The target is the sensor of an ECF-type sigma factor from Flavobacterium.

Target sequence: MKKLLLTLLICASSISFAQEGREGGRIDAMRIAFITERLELTPAEAEKFWPVYNAYRSREKEIRKSKYMTVRGINNANLTEKEAATALAEIEKGETDLHENRRGFISKLKQIIPALKILKLKKAEDDFNRQLLKRYRNNKD

Starting nanobody, numbered sequentially along the chain: QVQLQESGGGLVQAGGSLRLSCAVSGIIFSKSTMYWYRQAPGKQRELVAIITSKGSTYYADSAKGRFTISRDNTKNTVYLQMDNLKPEDTAVYYCNAVRRMNSYWGQGTQVTVSS

Computed backbone of the complex, before any changes:
């Protein structure tokens, strides 16, 4: 079986935009399922956690899309030095925004769930991404 | 070949209940995560509920308190119990199974809620 080999051997950064258009919602739901199983949130915790997580993810995607569009613009133009300096500043701001978004997210989570479950979230996120990348790279299904 | 077959849809008055079923074959159901989605006319398909292989659940805001997802691994079947139905719940409901990052879909079952 050829398992959507269109993305085979492509690193995570190269599959992010082109595939997110159709598969993004499906991958997001799979991520939610993975986290749901790993965190074992109480109903009260889940009620507060998911809105915060979903807002965090939405902002993260927005920032990454903006960064991607800036980088793509560089490839499509002969830039003056002034234009290059502006593009560089936009890229650097995007990196700062990603960091601040994550930091704000963790700060909010500390008020909602125990630190142990925040660590479980970090591990679940890493494990999901590793499993997703391994699946597309190795095609071992 | 993997097959998912939804059933239990139909016409119901507002405030009523329906129980959807989705029978699954061709994959190891007990290790699959099961999803219900729905799509109303003119809208995008949206997630309704998830039940993991270990029985943990997630509900979209529109479903919380009114819908209950469950599974029976001896019958390879996932269920969606829908209570206190509203006209806004009118949609085609789809069953989705995922195992090892492979996704399989049913054909959908129509739910129509009249006022």
């Amino acid at each position: 079986m050829k398992k959507l080999l269109l993305t085979l051997l492509i690193c995570a950064s190269s599959i992010s935009f082109a595939q997110e258009g159709r598969e993004g919602g499906r991958i997001d739901a799979m991520r939610i399922a993975f986290i749901t199983e790993r965190l074992e949130l109480t109903p009260a915790e889940a009620e507060k956690f998911w809105p915060v997580y979903n807002a965090y993810r939405s902002r993260e995607k927005e920032i990454r899309k903006s960064k991607y569009m800036t980088v793509r613009g560089i490839n499509n133009a002969n830039l003056t030095e002034k234009e290059a300096a502006t593009a560089l500043a936009e890229i650097e701001k995007g990196e700062t925004d990603l960091h601040e978004n994550r930091r704000g997210f963790i700060s909010k989570l500390k008020q909602i769930i125990p630190a142990l479950k925040i660590l479980k979230l970090k591990k679940a996120e890493d494990d999901f991404n590793r499993q997703l990348l391994k699946r597309y790279r190795n095609n071992k299904d | 070949q993997v097959q998912l077959q939804e059933s239990g849809g139909g016409l119901v008055q507002a405030g009523g209940s329906l129980r959807l079923s989705c029978a699954v074959s061709g994959i190891i159901f007990s290790k699959s995560t099961m999803y219900w989605y729905r799509q109303a006319p003119g809208k995008q398909r949206e997630l309704v509920a998830i039940i993991t292989s270990k029985g943990s659940t997630y509900y979209a805001d529109s479903a919380k308190g009114r819908f209950t997802i469950s599974r029976d691994n001896t019958k390879n079947t996932v269920y969606l119990q829908m209570d206190n139905l509203k006209p806004e719940d009118t949609a085609v409901y789809y069953c989705n199974a995922v195992r090892r990052m492979n996704s399989y879909w049913g054909q959908g079952t129509q739910v129509t809620v009249s006022s």

Every structure and every effect on binding described here is computed, not measured.

Predicted affinity rises with R100D+N102D in CDR3. Asn102 hydrogen-bonds to the target's Arg135, and Asp102 turns this into a salt bridge. Arg100 has no stable contact, while Asp100 just reaches the same arginine. Acidic side chains probably suit this basic spot, and the variant becomes the template.

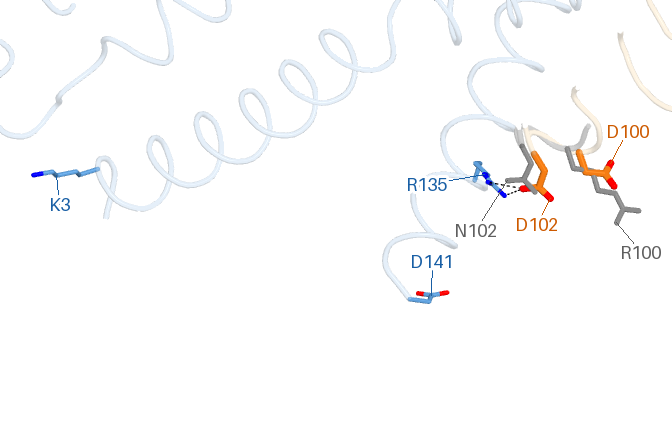
R100D+N102D near target Arg135, with old side chains gray, new ones orange and target residues blue. Dashes in these pictures mark polar contacts in a single prediction; some don't hold up in repeat predictions, and the text doesn't count them.

The CDR2 variant T52Y+S53Y+Y58M is predicted to bind far more weakly. In the template, Thr52 hydrogen-bonds to target Glu37, Ser53 grazes it, and Tyr58 lies against target Ile32 and Trp50. The variant has no reliable pose, so contacts cannot explain the loss.

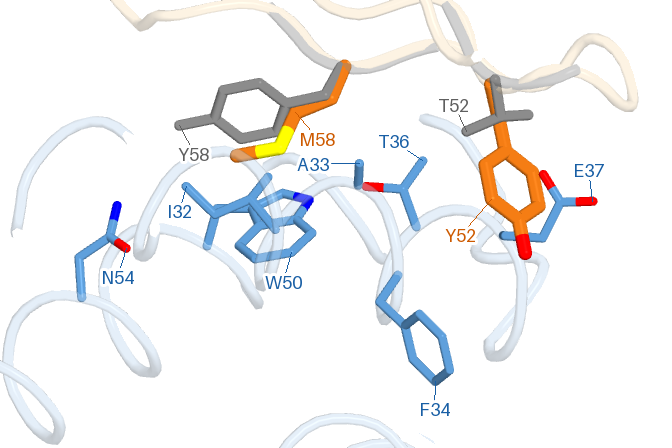
T52Y and Y58M laid onto the template's pose, near target Ile32, Glu37 and Trp50.

With I50F+S103E, predicted affinity falls. Phe50 in CDR2 keeps the isoleucine's contacts with target Ile32 and Ala33 and adds Thr36. Glu103 in CDR3 forms a salt bridge with target Arg26, which the serine only touches. However, the binder's Thr52 stops packing against target Glu37, which may offset these gains.

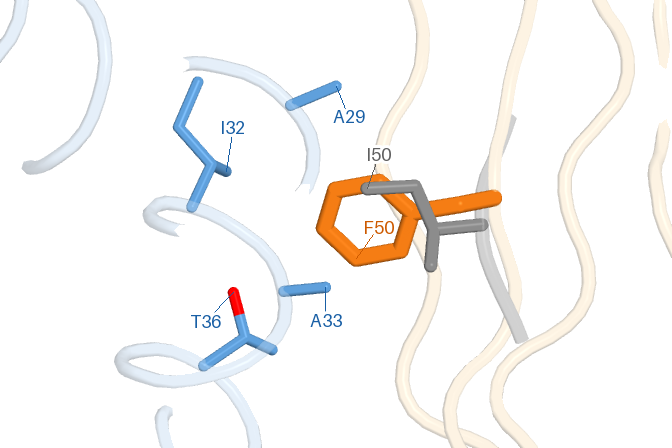
I50F beside target Ile32, Ala33 and Thr36.

Y35M+I50Y+M101I is predicted to bind more tightly and becomes the template. The pose shifts, and Met35 in CDR1 meets target Ile32, whereas the tyrosine covers Ala29, Met30 and Ala33. Tyr50 keeps target Ile32 and hydrogen-bonds to Thr36 and Trp50, which isoleucine's side chain cannot do. Ile101 in CDR3 trades target Met30 for Phe34 and Leu132 in a largely hydrophobic patch. The binder's Thr33 also gains a hydrogen bond to target Glu37. No single replacement can be credited.

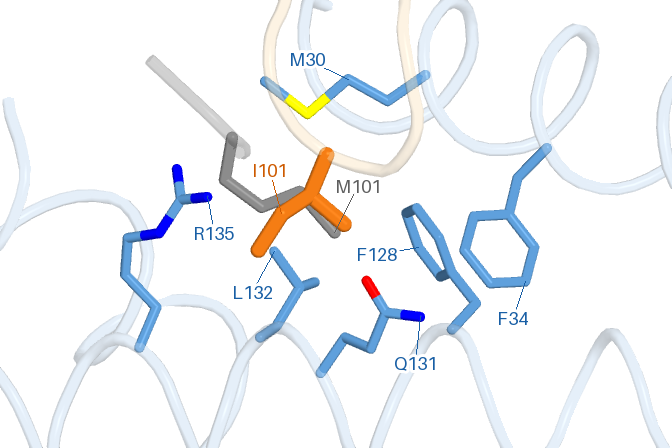
M101I among target Phe34, Phe128, Gln131, Leu132 and Arg135.

Predicted affinity falls sharply for T33I+Y50I. Ile33 in CDR1 still touches target Ala33 and Glu37 but lacks the threonine's hydrogen bond. Ile50 gives up the bonds to target Thr36 and Trp50, and the pose moves. Losing these polar anchors is a plausible cause.

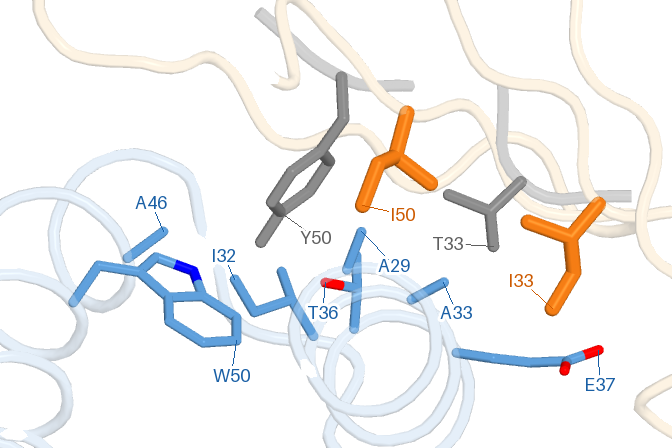
T33I+Y50I near target Ile32, Thr36, Glu37 and Trp50.

T33Y+S56Y is predicted to bind much more weakly. Tyr33 hydrogen-bonds to the backbone of target Glu37, while the binder's Ser53 loses its bonds to that residue. In CDR2, Tyr56 exchanges the serine's bond to the backbone of target Leu41 for packing against Thr42 and Pro43.

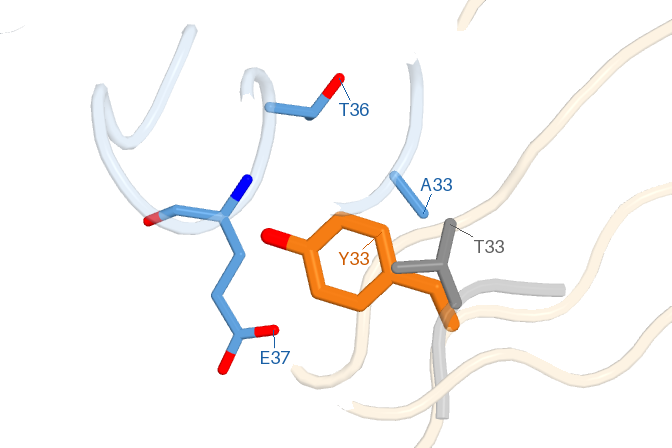
T33Y beside target Ala33, Thr36 and Glu37.

For T33V+S56Y, predicted affinity rises. Val33 keeps the threonine's packing against target Ala33 and Glu37 without its hydrogen bond, and Tyr56 spreads along the target loop from Glu40 to Pro43. This variant differs from the previous one only at position 33, so valine is favored there over tyrosine, probably because it leaves room for the binder's Ser53 to hold target Glu37. Both replacements enter the template.

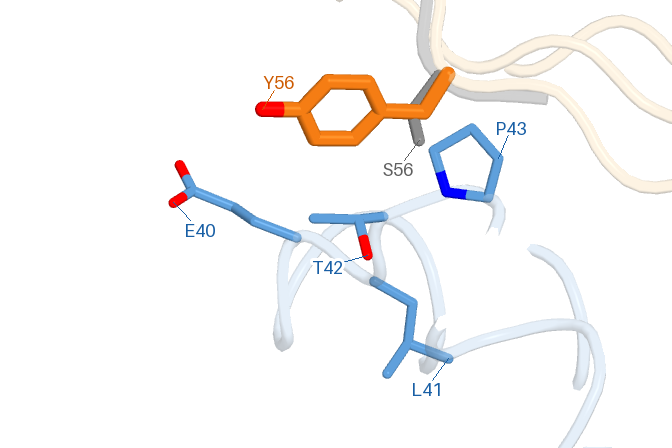
S56Y along target Glu40, Leu41, Thr42 and Pro43.

T57K+I101K brings a large fall in predicted affinity, and no dependable pose emerges. Thr57 in CDR2 only brushes target Pro43, but Ile101 sits among target Phe34, Phe128 and Leu132, next to Arg135. A positive charge probably fits poorly there.

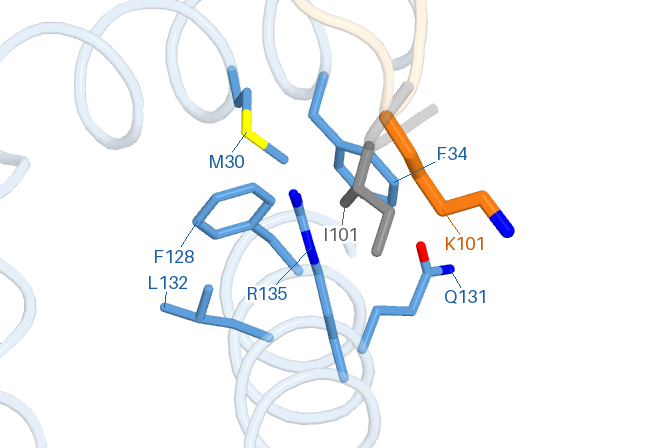
I101K with target Phe34, Phe128, Leu132 and Arg135.

The CDR3 variant N96Y+S103E is predicted to bind far more weakly. Tyr96 presses against target Ala29, which the asparagine hardly reaches, and hydrogen-bonds to the Met30 backbone. Glu103 again pairs with target Arg26. The binder's Tyr56 loses target Thr42, but the contacts do not account for so large a drop.

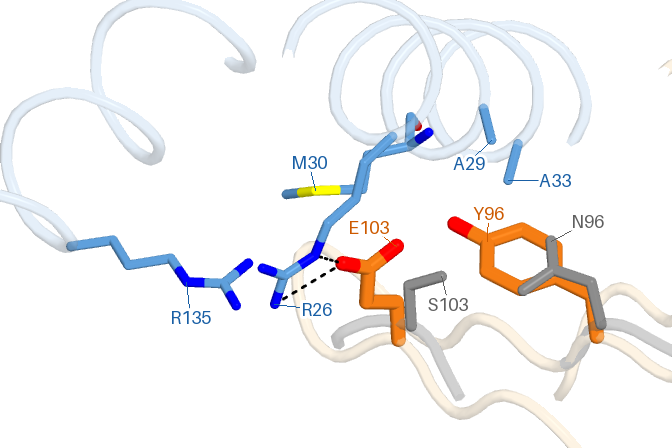
N96Y+S103E near target Arg26, Ala29 and Met30.

Predicted affinity drops steeply with V33L+Y58Q, and the nanobody docks differently. Leu33 leaves target Glu37 for Ala29 and Met30. Tyr58 rests on target Ala46, Glu47 and Trp50, whereas Gln58 only skims Asn54. The aromatic ring may help set the binder's orientation.

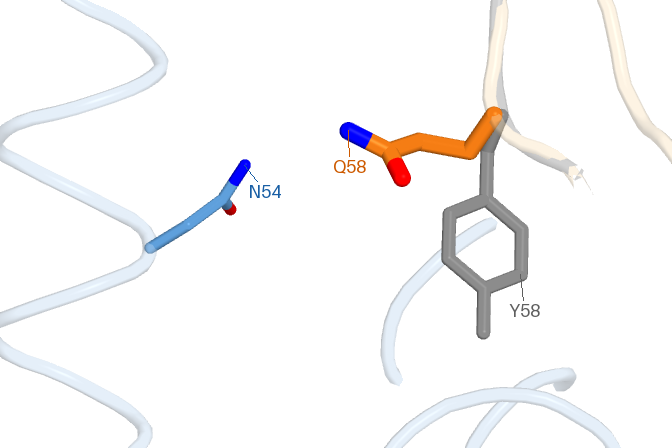
Y58Q near target Asn54, with the template laid onto the new pose.

V98I+D102R lowers predicted affinity greatly. Ile98 in CDR3 adds target Ala29 to the valine's contacts with Met30 and Ala33. Arg102 puts a positive charge beside target Arg135 in place of a salt bridge, and the binder's Asp100 loses the bridge it makes to target Arg38 in the template. The charge reversal is the likelier cause.

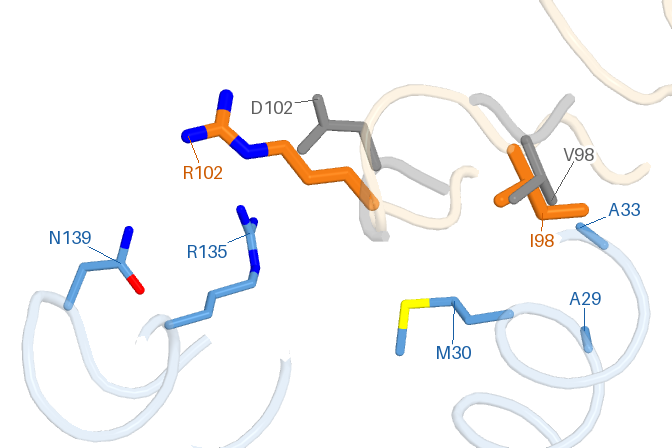
V98I+D102R near target Ala29, Met30, Ala33 and Arg135.

Much weaker binding is predicted for M35W+T52H+I101L. Trp35 moves off target Ile32 onto Ala33 and Thr36. His52 bonds to the backbone of target Glu37, which the threonine scarcely touches, and Leu101 swaps target Leu132 for Met30. The added bulk may drive the accompanying pose shift, which pulls the binder's Tyr50 off target Ile32 and brings its Asp100 near the like-charged Glu37.

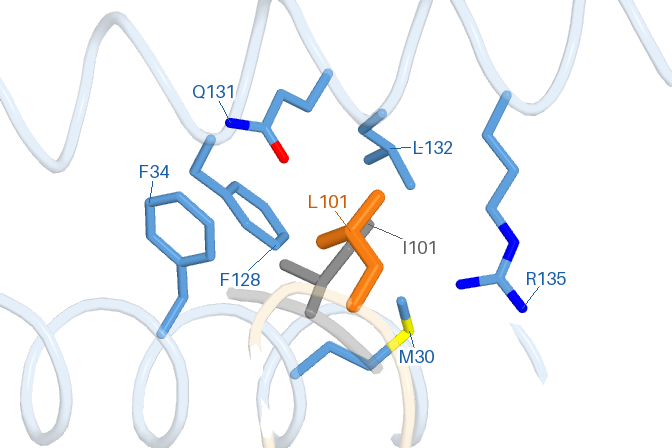
I101L among target Met30, Phe34, Phe128 and Leu132.

Y58R+I101R+S103Y is predicted to bind far more weakly, with no trustworthy pose. Arginines replace both the ring against target Trp50 and the isoleucine against Phe34 and Phe128, while tyrosine replaces a small serine beside target Met30. Charge on these nonpolar surfaces may be costly.

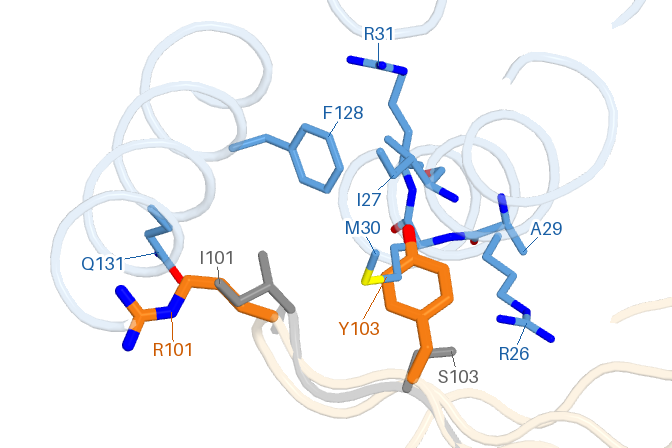
I101R and S103Y laid onto the template's pose, near target Arg26, Met30 and Phe128.

With Y50T+V98I, predicted affinity falls a long way. Ile98 touches the same target residues as valine, Met30 and Ala33. Thr50 only grazes target Thr36, losing the tyrosine's packing and hydrogen bonds, and the pose shifts. A hydroxyl on so short a side chain apparently cannot span the gap.

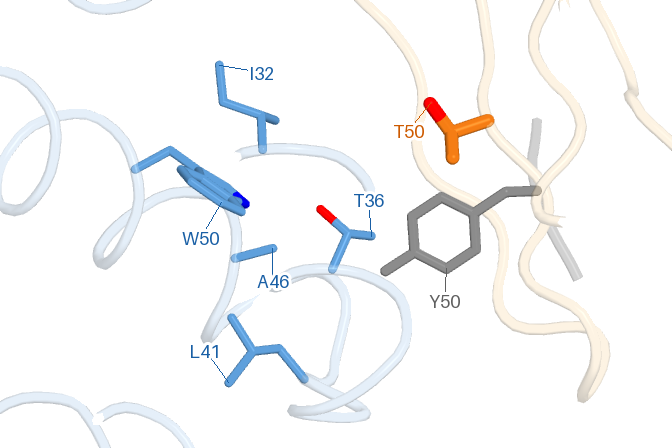
Y50T facing target Ile32, Thr36 and Trp50.

A large fall in predicted affinity follows V33T+K54S+D100L. Thr33 keeps target Ala33 but not Glu37. Ser54 in CDR2 gives up the lysine's salt bridge to target Glu40, and Leu100 trades the bridge to Arg38 for packing on Phe34 and Glu37. The pose shifts, and the new nonpolar contact seems a poor substitute for the charge pairs.

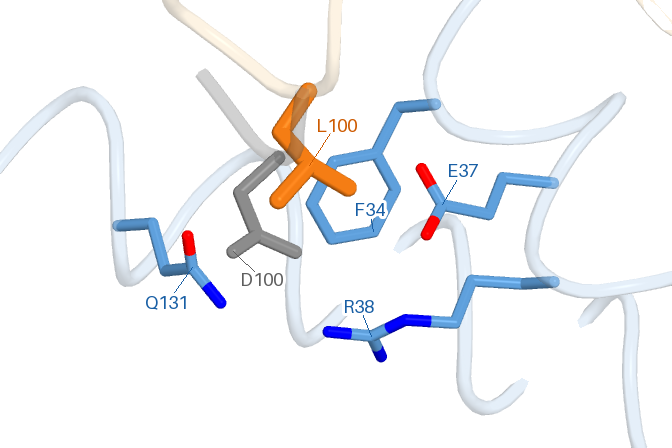
D100L near target Phe34, Glu37 and Arg38.

The CDR2 variant S53D+Y56Q is predicted to bind much more weakly. Ser53 hydrogen-bonds to target Glu37, but Asp53 makes no lasting contact, perhaps because the acids repel. Gln56 only brushes the target loop that the tyrosine covers.

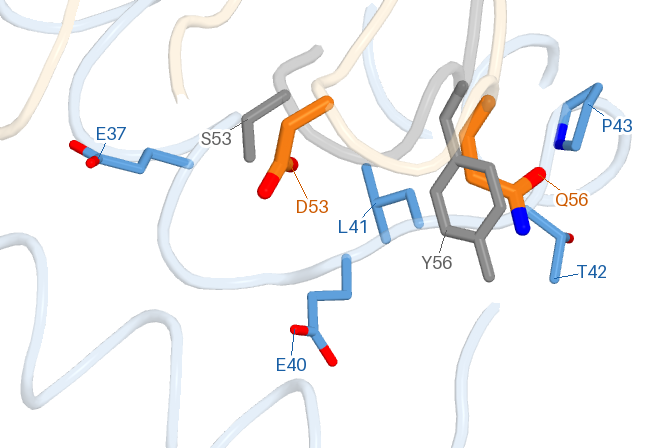
S53D+Y56Q near target Glu37, Leu41, Thr42 and Pro43.

Y50F+Y56F removes only hydroxyl groups, and predicted affinity falls sharply. Phe50 keeps target Ile32 and Thr36 but loses Trp50 and the hydrogen bonds. As the pose shifts, Phe56 leaves the target loop for Thr36 and Ala46. Tyr50's hydroxyl probably helps hold the interface in register, though the two replacements are not separated.

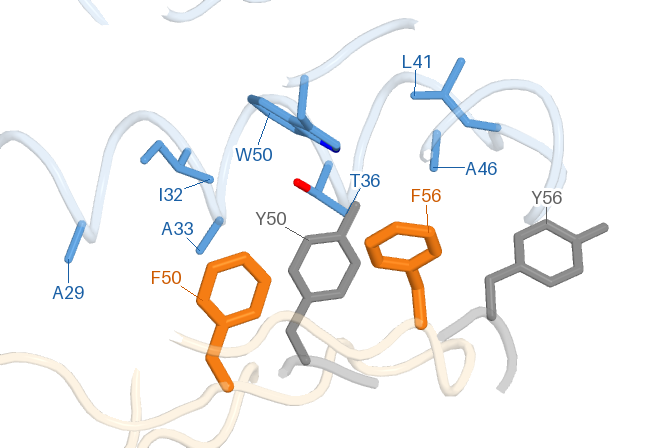
Y50F+Y56F near target Ile32, Thr36, Ala46 and Trp50.

The best design carries T33V+Y35M+I50Y+S56Y+R100D+M101I+N102D. It has a confidently modelled interface and is predicted to bind far more tightly than the starting nanobody.

Its sequence: QVQLQESGGGLVQAGGSLRLSCAVSGIIFSKSVMMWYRQAPGKQRELVAYITSKGYTYYADSAKGRFTISRDNTKNTVYLQMDNLKPEDTAVYYCNAVRDIDSYWGQGTQVTVSS

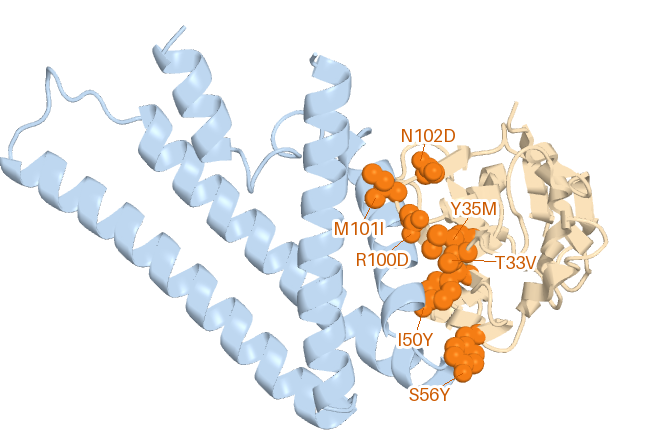
The final complex, with the target pale blue, the binder pale orange and side chains that differ from the start as orange spheres.

Against this target, the predictions favor a tyrosine-rich CDR2: Tyr50 hydrogen-bonded to target Thr36 and Trp50, Tyr56 along the loop from Glu40 to Pro43, and Tyr58 on Ala46, Glu47 and Trp50. In CDR1, they favor a compact valine at 33 against target Ala33 and Glu37, and a flexible methionine at 35 against Ile32. In CDR3, they favor hydrophobic Ile101 against target Phe34, Phe128 and Leu132, flanked by Asp100 and Asp102, which pair with target Arg38 and Arg135. The binder's Ser53 and Lys54 supply polar partners for target Glu37 and Glu40.

The predictions disfavor variants with bulky side chains at binder positions 33, 35 or 52, positive charge at 101 or 102, an acid at 53, or loss of the CDR2 tyrosines. Added contacts are not enough, since both variants that bridge Glu103 to target Arg26 are predicted to bind more weakly. Because replacements come in groups, most of these preferences remain inferences.